The target is a bacterial DUF4160 domain-containing protein.

Target sequence: MPTAIKLGSYRFHFYSDEGNEPPHIHVETPDGECKFWLDPIRLARNKGVSPQNIRQIERIIFEYRDFLEDKFHEYFSHEK

Starting antibody Fv, numbered sequentially along each chain: VH: EVQLVESGPGLVKPSETLSLTCTVSRFSKIIYSDTWIRQPPGKGLEWIGGIEPFLPPSYSSWAKSRVTISVDTSKNQFSLKLSSVTAADTAVYYCARNDPKDPIVLIPITLWGQGTLVTVSS VL: DIQMTQSPSSLSASVGDRVTITCQSIKSIGDDDLGWYQQKPGKAPKLLIYEAKKLASGVPSRFSGSGSGTDFTLTISSLQPEDFATYYCAGHDFKLNLITFGQGTKVEIK

Modelled complex:
């Protein structure tokens, strides 16, 4: 599971088997994990992450969307 | 290239507040982690605390009661205040940052200032 | 705060020797939570190894990192005169977002 960003207690990462999906990012926290779509930015799944942490994660994703999209495409560019 | 420079008084009286500023030569909108580390003469490195975008500062357990770390993005600066100093707080103080050109993980400390000696003495 | 214990506290070795320094965390940490730093007298520390095993930019290939969980190792495969320094590991507690340095290992060249 390659990490795109590790910021505080948030880990933004990918799963290797999701290359055929639209641009997205998974986020691990001490409380749980969630998934966001990047285009448009929208919560896709939440497993135990508090509403407060979800809002904070969304702010981070809005600030760094271009970087996260670039990492998504870079990571999955190795698939044929 | 990004450079970090510590500034502030080199001599502080006991019971007063140690105040340092780190100036970052090129502030980036990219992800960063700004930290303060100190090293008493002849001793090891001691992490004080750090600050990251959108998050409150994190402090070592000893620092929580006496330390404030803050950021002034308009001046490309982050700061350290350490209250109620004693001789035990005499050390070289480093500011440090994760280099935005390198790893996507903010925890490795890739950029260090040269360090500034702060002496606590009457 | 995570307790990080380095061993040995100091060592002396000859040029060309293989040098091994260990770092033990009191609790398991991820590979992406461990780094190794080199500090020469009068200078700021310099990152050598990140994510437990990856060489930082510009670091000679004689340096390597290994280990996982609670036990990590820095190896210098053939010690050079410029490797006289003190070496530190640093661990990150992901859940609390705290960093702790080990106490350091001073490497002296005979």
């Amino acid at each position: 599971m390659p990490t795109a960003i590790k910021l505080g207690s948030y880990r933004f990462h990918f799963y290797s088997d999701e290359g055929n999906e639209p641009p997205h990012i998974h986020v691990e926290t001490p409380d749980g994990e969630c998934k966001f779509w990047l285009d448009p930015i929208r919560l896709a799944r939440n497993k135990g992450v508090s509403p407060q942490n979800i809002r904070q994660i969304e702010r981070i994703i809005f600030e760094y969307r271009d970087f996260l999209e670039d990492k998504f495409h870079e990571y999955f560019s190795h698939e044929k | 290239e990004v450079q970090l420079v510590e500034s502030g008084p080199g001599l502080v009286k006991p019971s007063e507040t140690l105040s340092l500023t780190c100036t970052v030569s090129r502030f980036s909108k990219i992800i960063y982690s700004d930290t303060w580390i100190r090293q008493p003469p002849g001793k090891g490195l001691e992490w004080i605390g750090g600050i990251e975008p959108f998050l409150p500062p994190s402090y070592s357990s000893w620092a929580k009661s006496r330390v404030t770390i803050s950021v002034d993005t308009s001046k490309n600066q982050f700061s350290l205040k350490l209250s109620s100093v004693t001789a035990a707080d005499t050390a070289v103080y480093y500011c440090a940052r994760n280099d935005p050109k390198d790893p996507i993980v903010l925890i490795p400390i890739t950029l260090w200032g040269q360090g500034t000696l702060v002496t606590v003495s009457s | 705060d995570i307790q990080m214990t380095q061993s040995p506290s100091s060592l002396s070795a000859s040029v060309g020797d293989r040098v091994t320094i260990t770092c033990q965390s009191i609790k398991s940490i991820g590979d992406d939570d461990l780094g190794w730093y080199q500090q020469k007298p009068g200078k700021a520390p310099k990152l050598l190894i990140y994510e437990a095993k990856k060489l930082a930019s510009g670091v000679p290939s004689r340096f390597s990192g290994s280990g996982s969980g609670t036990d990590f190792t820095l190896t210098i495969s053939s010690l050079q005169p410029e490797d006289f320094a003190t070496y530190y590991c640093a661990g990150h507690d992901f859940k609390l977002n705290l960093i702790t340095f080990g106490q350091g290992t001073k490497v002296e060249i005979k």

Every structure and binding outcome here comes from computation rather than measurement.

## Step 1: Heavy-chain 31

How would changing heavy-chain I to V at position 31 affect the interaction with the target?

Result: It is predicted to make little difference, so the starting design remains the parent sequence, the best design so far. In CDR-H1, I31 rests against target I5, Y64 and F67, whereas the shorter valine only grazes Y64. This design seems to tolerate the lost packing.

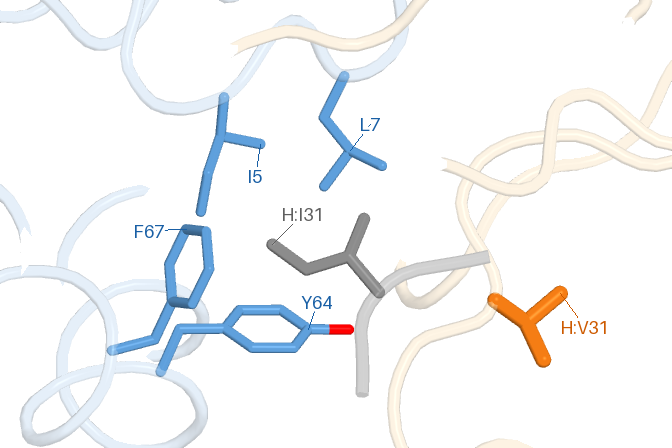
Heavy-chain I to V at position 31, with the old side chain gray, the new one orange, and target I5, L7, Y64 and F67 blue. These views use one predicted model apiece and draw its polar contacts as dashes; the text follows the consensus of the predictions, so the two can differ.

## Step 2: CDR-H2 and CDR-H3

Should we expect a boost in binding from heavy-chain P to N at position 53, I to V at 104, L to D at 106 and I to A at 107?

Result: No, expect a decline, and the parent sequence stays. Heavy-chain I104 originally lies against target F67 and L106 against target K6, while P53 and I107 make little or no contact. The variant cannot be placed reliably. Trimming or charging the hydrophobic CDR-H3 contacts may be costly, but no change is isolated.

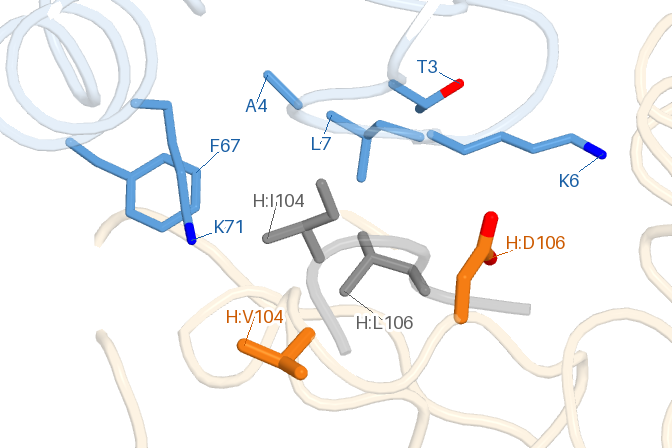
Heavy-chain L to D at position 106 and I to V at 104, overlaid on the earlier pose near target K6, L7 and F67.

## Step 3: Heavy-chain 52 and light-chain 94

Would you expect heavy-chain E to D at position 52 and light-chain F to Y at position 94 to loosen the binder's hold?

Result: No, the predicted hold is about the same, and neither change is kept. Heavy-chain D52 still meets target L7 and adds a hydrogen bond to the G8 backbone. Light-chain Y94 keeps target K6 and R11 and gains packing and a hydrogen bond with E28, but gives up S9 and Y10. These gains and losses may cancel.

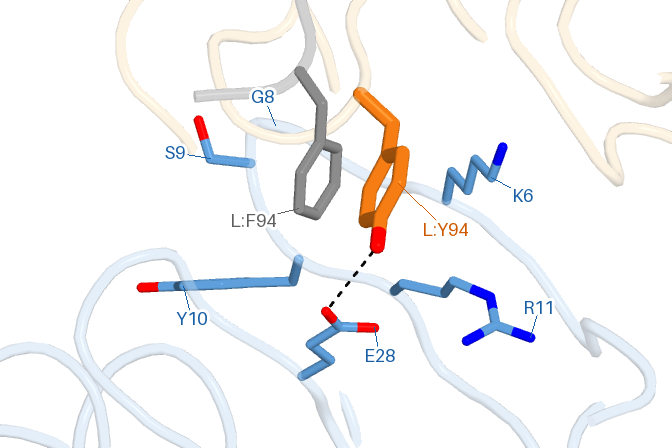
Light-chain F to Y at position 94, with target K6, S9, Y10, R11 and E28.

## Step 4: Heavy-chain 29

Does heavy-chain K to Y at position 29 weaken the interaction?

Result: No, the modelled interaction is essentially unaffected, and the parent sequence stands. K29 in CDR-H1 only brushes target E63 and Y64, and the tyrosine finds no consistent partner. The position appears peripheral.

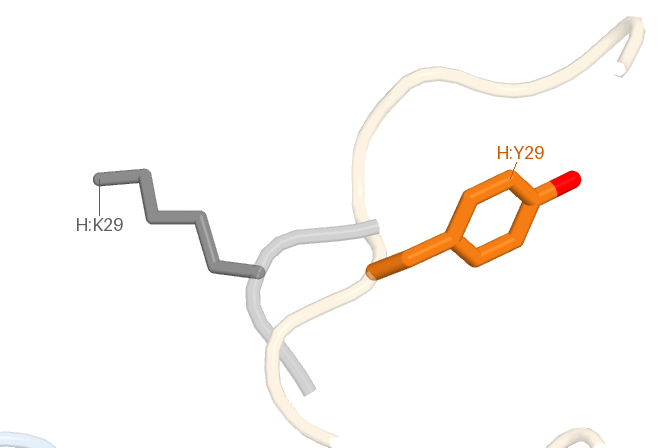
Heavy-chain K to Y at position 29, with the old binder overlaid on the new pose and no target residue near enough to draw.

## Step 5: Heavy-chain 32 and light-chain 94

Could heavy-chain Y to E at position 32 and light-chain F to L at position 94 give a tighter hold?

Result: No, the predicted hold is looser, and both are dropped. Heavy-chain Y32 scarcely reaches target L7, but light-chain F94 in CDR-L3 nestles among target K6, S9, Y10 and R11. Leucine may cover that patch less well than a flat ring. With no dependable pose for the variant, the new heavy-chain charge also remains a suspect.

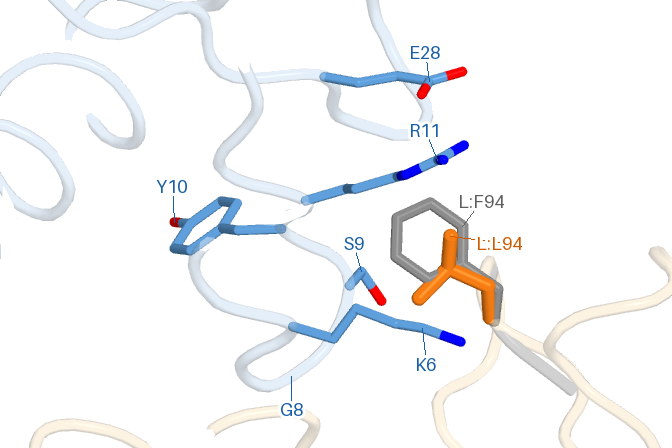
Light-chain F to L at position 94, beside target K6, S9, Y10 and R11.

## Step 6: Changes across four loops

Compared with the parent sequence, does binding improve with heavy-chain I to W at position 31, E to N at 52 and I to F at 104, plus light-chain F to L at 94?

Result: No, predicted binding declines sharply, and nothing is kept. All four original residues touch the target: heavy-chain I31 and I104 share F67, heavy-chain E52 meets L7, and light-chain F94 covers the patch around Y10. Larger rings might crowd target F67, though the variant has no trustworthy pose to check. Light-chain L94 again accompanies a decline, without being tested alone.

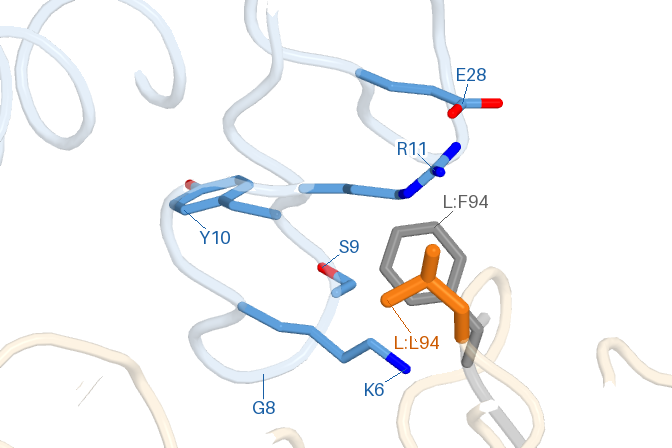
Light-chain F to L at position 94, near target K6, Y10, R11 and E28.

## Step 7: Heavy-chain 30

How would heavy-chain I to R at position 30 alter the interaction?

Result: It is predicted to strengthen it, and R30 enters the parent sequence. Both side chains only skim target Y64, so the contacts do not explain the gain. A long, positive side chain may suit this edge of CDR-H1 because the neighbouring target helix carries acidic residues such as E63.

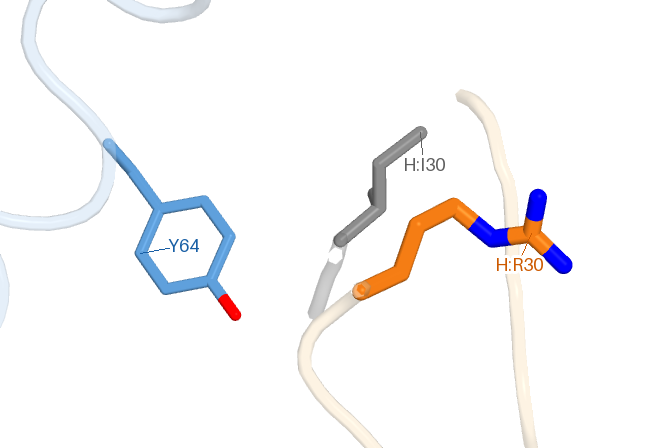
Heavy-chain I to R at position 30, next to target Y64.

## Step 8: CDR-H1, CDR-H3 and CDR-L1

Should we expect a boost from heavy-chain I to F at position 31, P to I at 100 and L to P at 106, together with light-chain D to F at 31?

Result: Yes, a boost is predicted, and all four changes carry forward. In the parent's model, heavy-chain I31 engages target Y64, whereas F31 spans both Y64 and F67. Light-chain D31 has no steady partner, but its replacement lies against target R11 and E28. Heavy-chain R30 also gains hydrogen bonds with target E63 and Y64 and a salt bridge to D66.

Heavy-chain P106 rests on target K6, losing leucine's contact with L7 and its backbone hydrogen bond to K6. Light-chain D32 loses its salt bridge to K6, and heavy-chain position 100 stays out of steady contact. The added aromatic packing plausibly outweighs the losses, although credit belongs to the set.

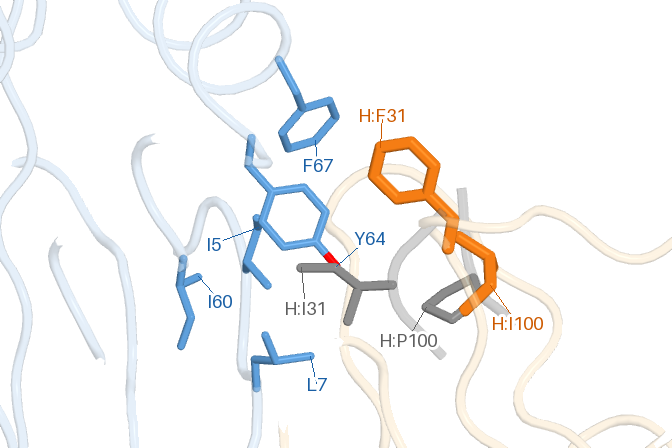
Heavy-chain I to F at position 31 and P to I at 100, with target I5, L7, I60, Y64 and F67.

## Step 9: Heavy-chain 31 and light-chain 97

Would you expect heavy-chain F to W at position 31 and light-chain N to S at position 97 to loosen the hold?

Result: Yes, the computed hold loosens greatly, so the parent sequence stays. Heavy-chain W31 keeps target Y64 and reaches I5 but loses F67. Light-chain N97 sits against target G8, while the shorter serine only grazes G8 and S9. Either loss could matter, and new contacts from heavy-chain R30 and F54 apparently fail to compensate.

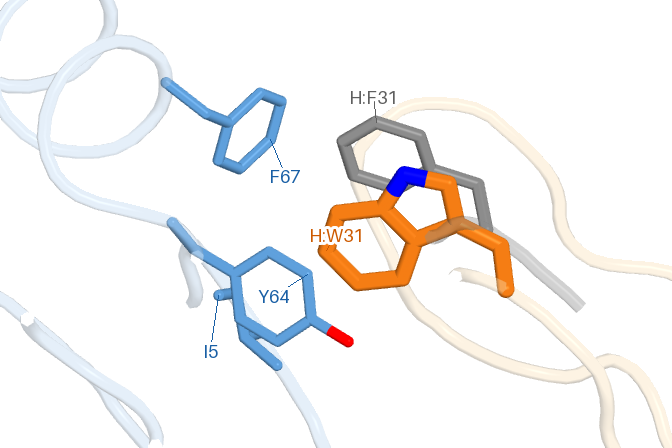
Heavy-chain F to W at position 31, among target I5, Y64 and F67.

## Step 10: Two changes on each chain

Does the interaction weaken with heavy-chain F to Y at position 31 and V to G at 105, plus light-chain F to W at 31 and N to L at 97?

Result: Yes, it is predicted to weaken considerably, and the set is discarded. Heavy-chain Y31 holds target Y64 but loses F67, while heavy-chain position 105 remains marginal. Light-chain W31 meets target K6 and R11 and hydrogen-bonds to E28, and L97 covers target G8 and S9. However, light-chain F94 loses its hydrogen bond to target S9 and its packing with Y10. The new side chains may be unsettling this neighbour.

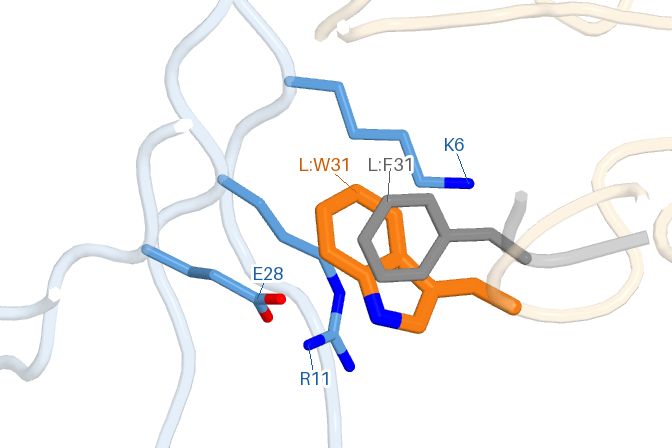
Light-chain F to W at position 31, with target K6, R11 and E28.

## Step 11: Heavy-chain 105 and light-chain 30

Could heavy-chain V to G at position 105 and light-chain G to Q at position 30 tighten the hold?

Result: Yes, a tighter hold is predicted, and both join the parent sequence. The contacts offer little explanation. Heavy-chain position 105 brushes target K6 either way, light-chain Q30 just reaches target E28, and heavy-chain P106 stops packing against K6. Glycine might let CDR-H3 settle more easily along the target strand, but its effect cannot be separated from glutamine's.

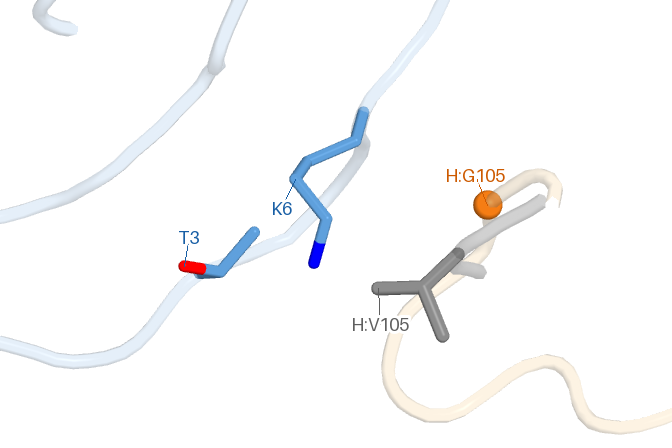
Heavy-chain V to G at position 105, beside target T3 and K6.

## Step 12: Heavy-chain 101 and 102

Relative to the parent sequence, is binding improved by heavy-chain K to E at position 101 and D to E at 102?

Result: No, predicted binding declines, and neither is kept. In CDR-H3, position 102 forms a salt bridge with target K71 as either acid. Position 101 keeps a faint contact with target F67 and loses one with K71. These small differences leave the decline unexplained, but extra negative charge near a lysine evidently guarantees no gain.

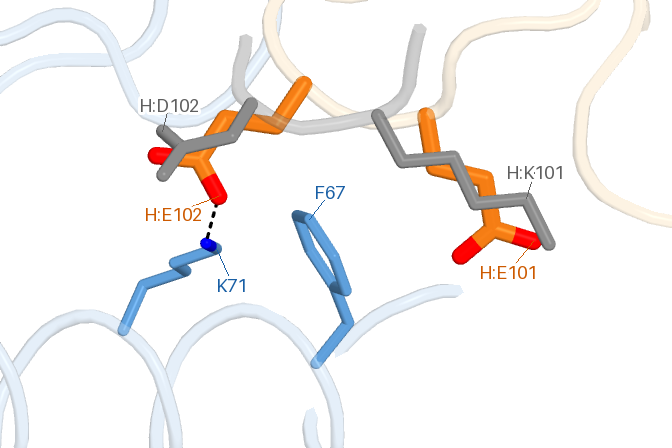
Heavy-chain K to E at position 101 and D to E at 102, near target F67 and K71.

## Step 13: CDR-H3, CDR-L1 and CDR-L3

How would the interaction respond to heavy-chain K to L at position 101, with light-chain Q to Y at 30, F to R at 31 and N to T at 97?

Result: It is predicted to weaken greatly, and the parent sequence stands. Heavy-chain K101 and light-chain Q30 make only glancing contacts, whereas light-chain F31 covers target R11 and E28 and light-chain N97 meets target G8. The new arginine could be repelled by R11 despite the nearby E28, but without a reliable pose this is conjecture.

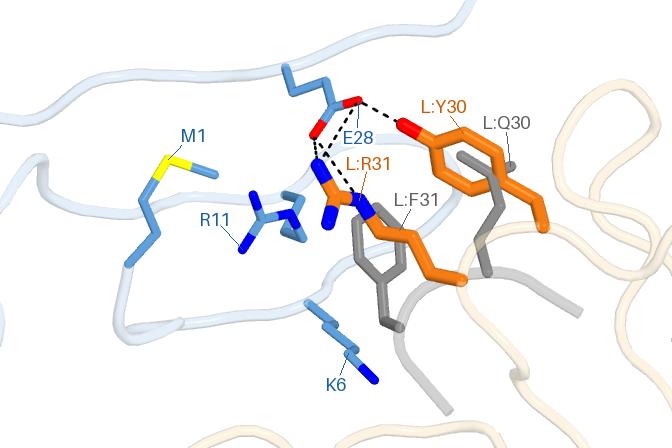
Light-chain F to R at position 31 and Q to Y at 30, with target M1, K6, R11 and E28.

## Step 14: Four interface positions

Should we expect a boost from heavy-chain F to G at position 31 and E to I at 52, with light-chain D to E at 33 and K to A at 95?

Result: No, expect a steep decline, and all four are dropped. Heavy-chain G31 has no ring to lay against target Y64 and F67, and neighbouring R30 loses its hydrogen bonds to that helix. Heavy-chain I52 keeps target L7 but lacks the polar group that bonds to the G8 backbone.

Light-chain E33 preserves the salt bridge to target K6, and A95 retains both the backbone hydrogen bond to target S9 and the packing against P30. The heavy-chain changes are therefore the likelier cause.

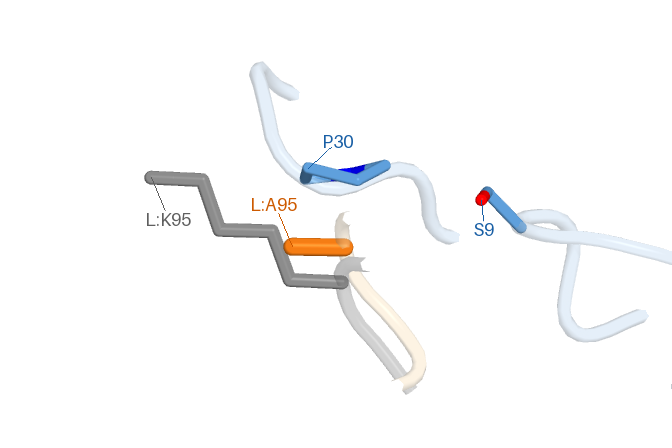
Light-chain K to A at position 95, beside target S9 and P30.

## Step 15: Heavy-chain 55

Would you expect heavy-chain L to D at position 55 to loosen the hold?

Result: Yes, the modelled hold becomes much looser, so L55 stays. This CDR-H2 leucine fits against target L7 and Q56. Aspartate only skims those residues and G8 through Y10, and heavy-chain E52 also loses its packing with L7. Here a single change is responsible, probably because it replaces hydrophobic contact with a charge that is costly to shield from water.

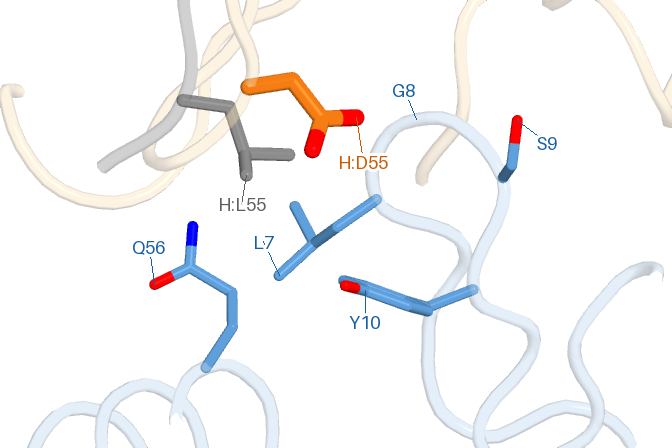
Heavy-chain L to D at position 55, with target L7, G8, S9, Y10 and Q56.

## Step 16: Heavy-chain 52 and 103

Do heavy-chain E to R at position 52 and P to S at 103 weaken the interaction?

Result: Yes, the predicted interaction is far weaker, and neither is kept. In the parent sequence, E52 engages target L7 and the G8 backbone, while P103 rests on target T3 and A4. The variant adopts a different pose, with R52 paired to target E63 and S103 just reaching target Q56. The new salt bridge seems a poor exchange for the original fit.

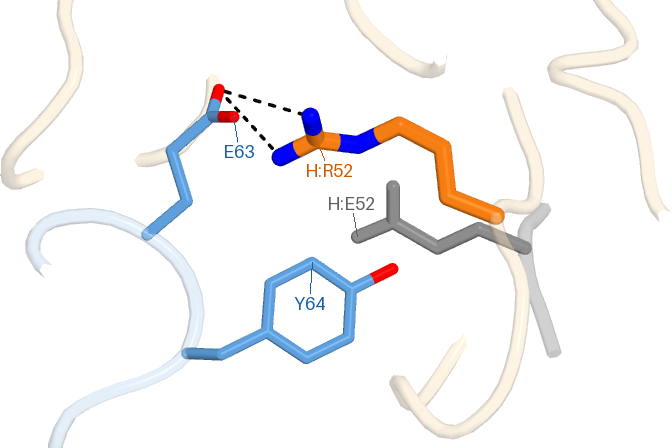
Heavy-chain E to R at position 52, with the old binder overlaid on the new pose near target E63 and Y64.

## The final design

The best design is the one from step 11, predicted to bind far better than the start. It carries heavy-chain R30, F31, I100, G105 and P106, and light-chain Q30 and F31.

Final sequence: VH: EVQLVESGPGLVKPSETLSLTCTVSRFSKRFYSDTWIRQPPGKGLEWIGGIEPFLPPSYSSWAKSRVTISVDTSKNQFSLKLSSVTAADTAVYYCARNDIKDPIGPIPITLWGQGTLVTVSS VL: DIQMTQSPSSLSASVGDRVTITCQSIKSIQFDDLGWYQQKPGKAPKLLIYEAKKLASGVPSRFSGSGSGTDFTLTISSLQPEDFATYYCAGHDFKLNLITFGQGTKVEIK

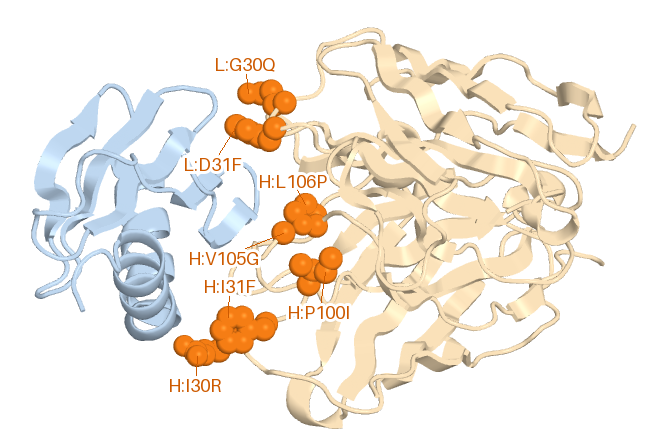
The whole final complex, with the target pale blue, the binder pale orange and side chains that differ from the start as orange spheres.

## What this target wants

At target Y64 and F67, the predictions favor hydrophobic cover, supplied best here by designs with heavy-chain F31. Beside it they favor heavy-chain R30, the only gain traced to one change. At target L7 they favor a nonpolar heavy-chain L55, with a hydrogen-bonding acid at heavy-chain 52. CDR-H3 completes this side: P103 covers target T3 and A4, I104 pairs its backbone with target A4 and K6 while contacting I5 and F67, and D102 bridges to target K71.

On the light chain, the predictions favor phenylalanines at 31 and 94 around target R11, an acid at 33 for target K6, and N97 against target G8. Light-chain positions 94 and 95 also bond to target S9 through their backbones.

The predictions argue most directly against aspartate at heavy-chain 55. From combined changes, and so less certainly, they also disfavor W, Y or G at heavy-chain 31, removing the acid at heavy-chain 52, W or R at light-chain 31, leucine at light-chain 94, and replacing light-chain N97. Overall, they favor well-fitted packing that preserves existing hydrogen bonds over simply adding larger rings or more salt bridges.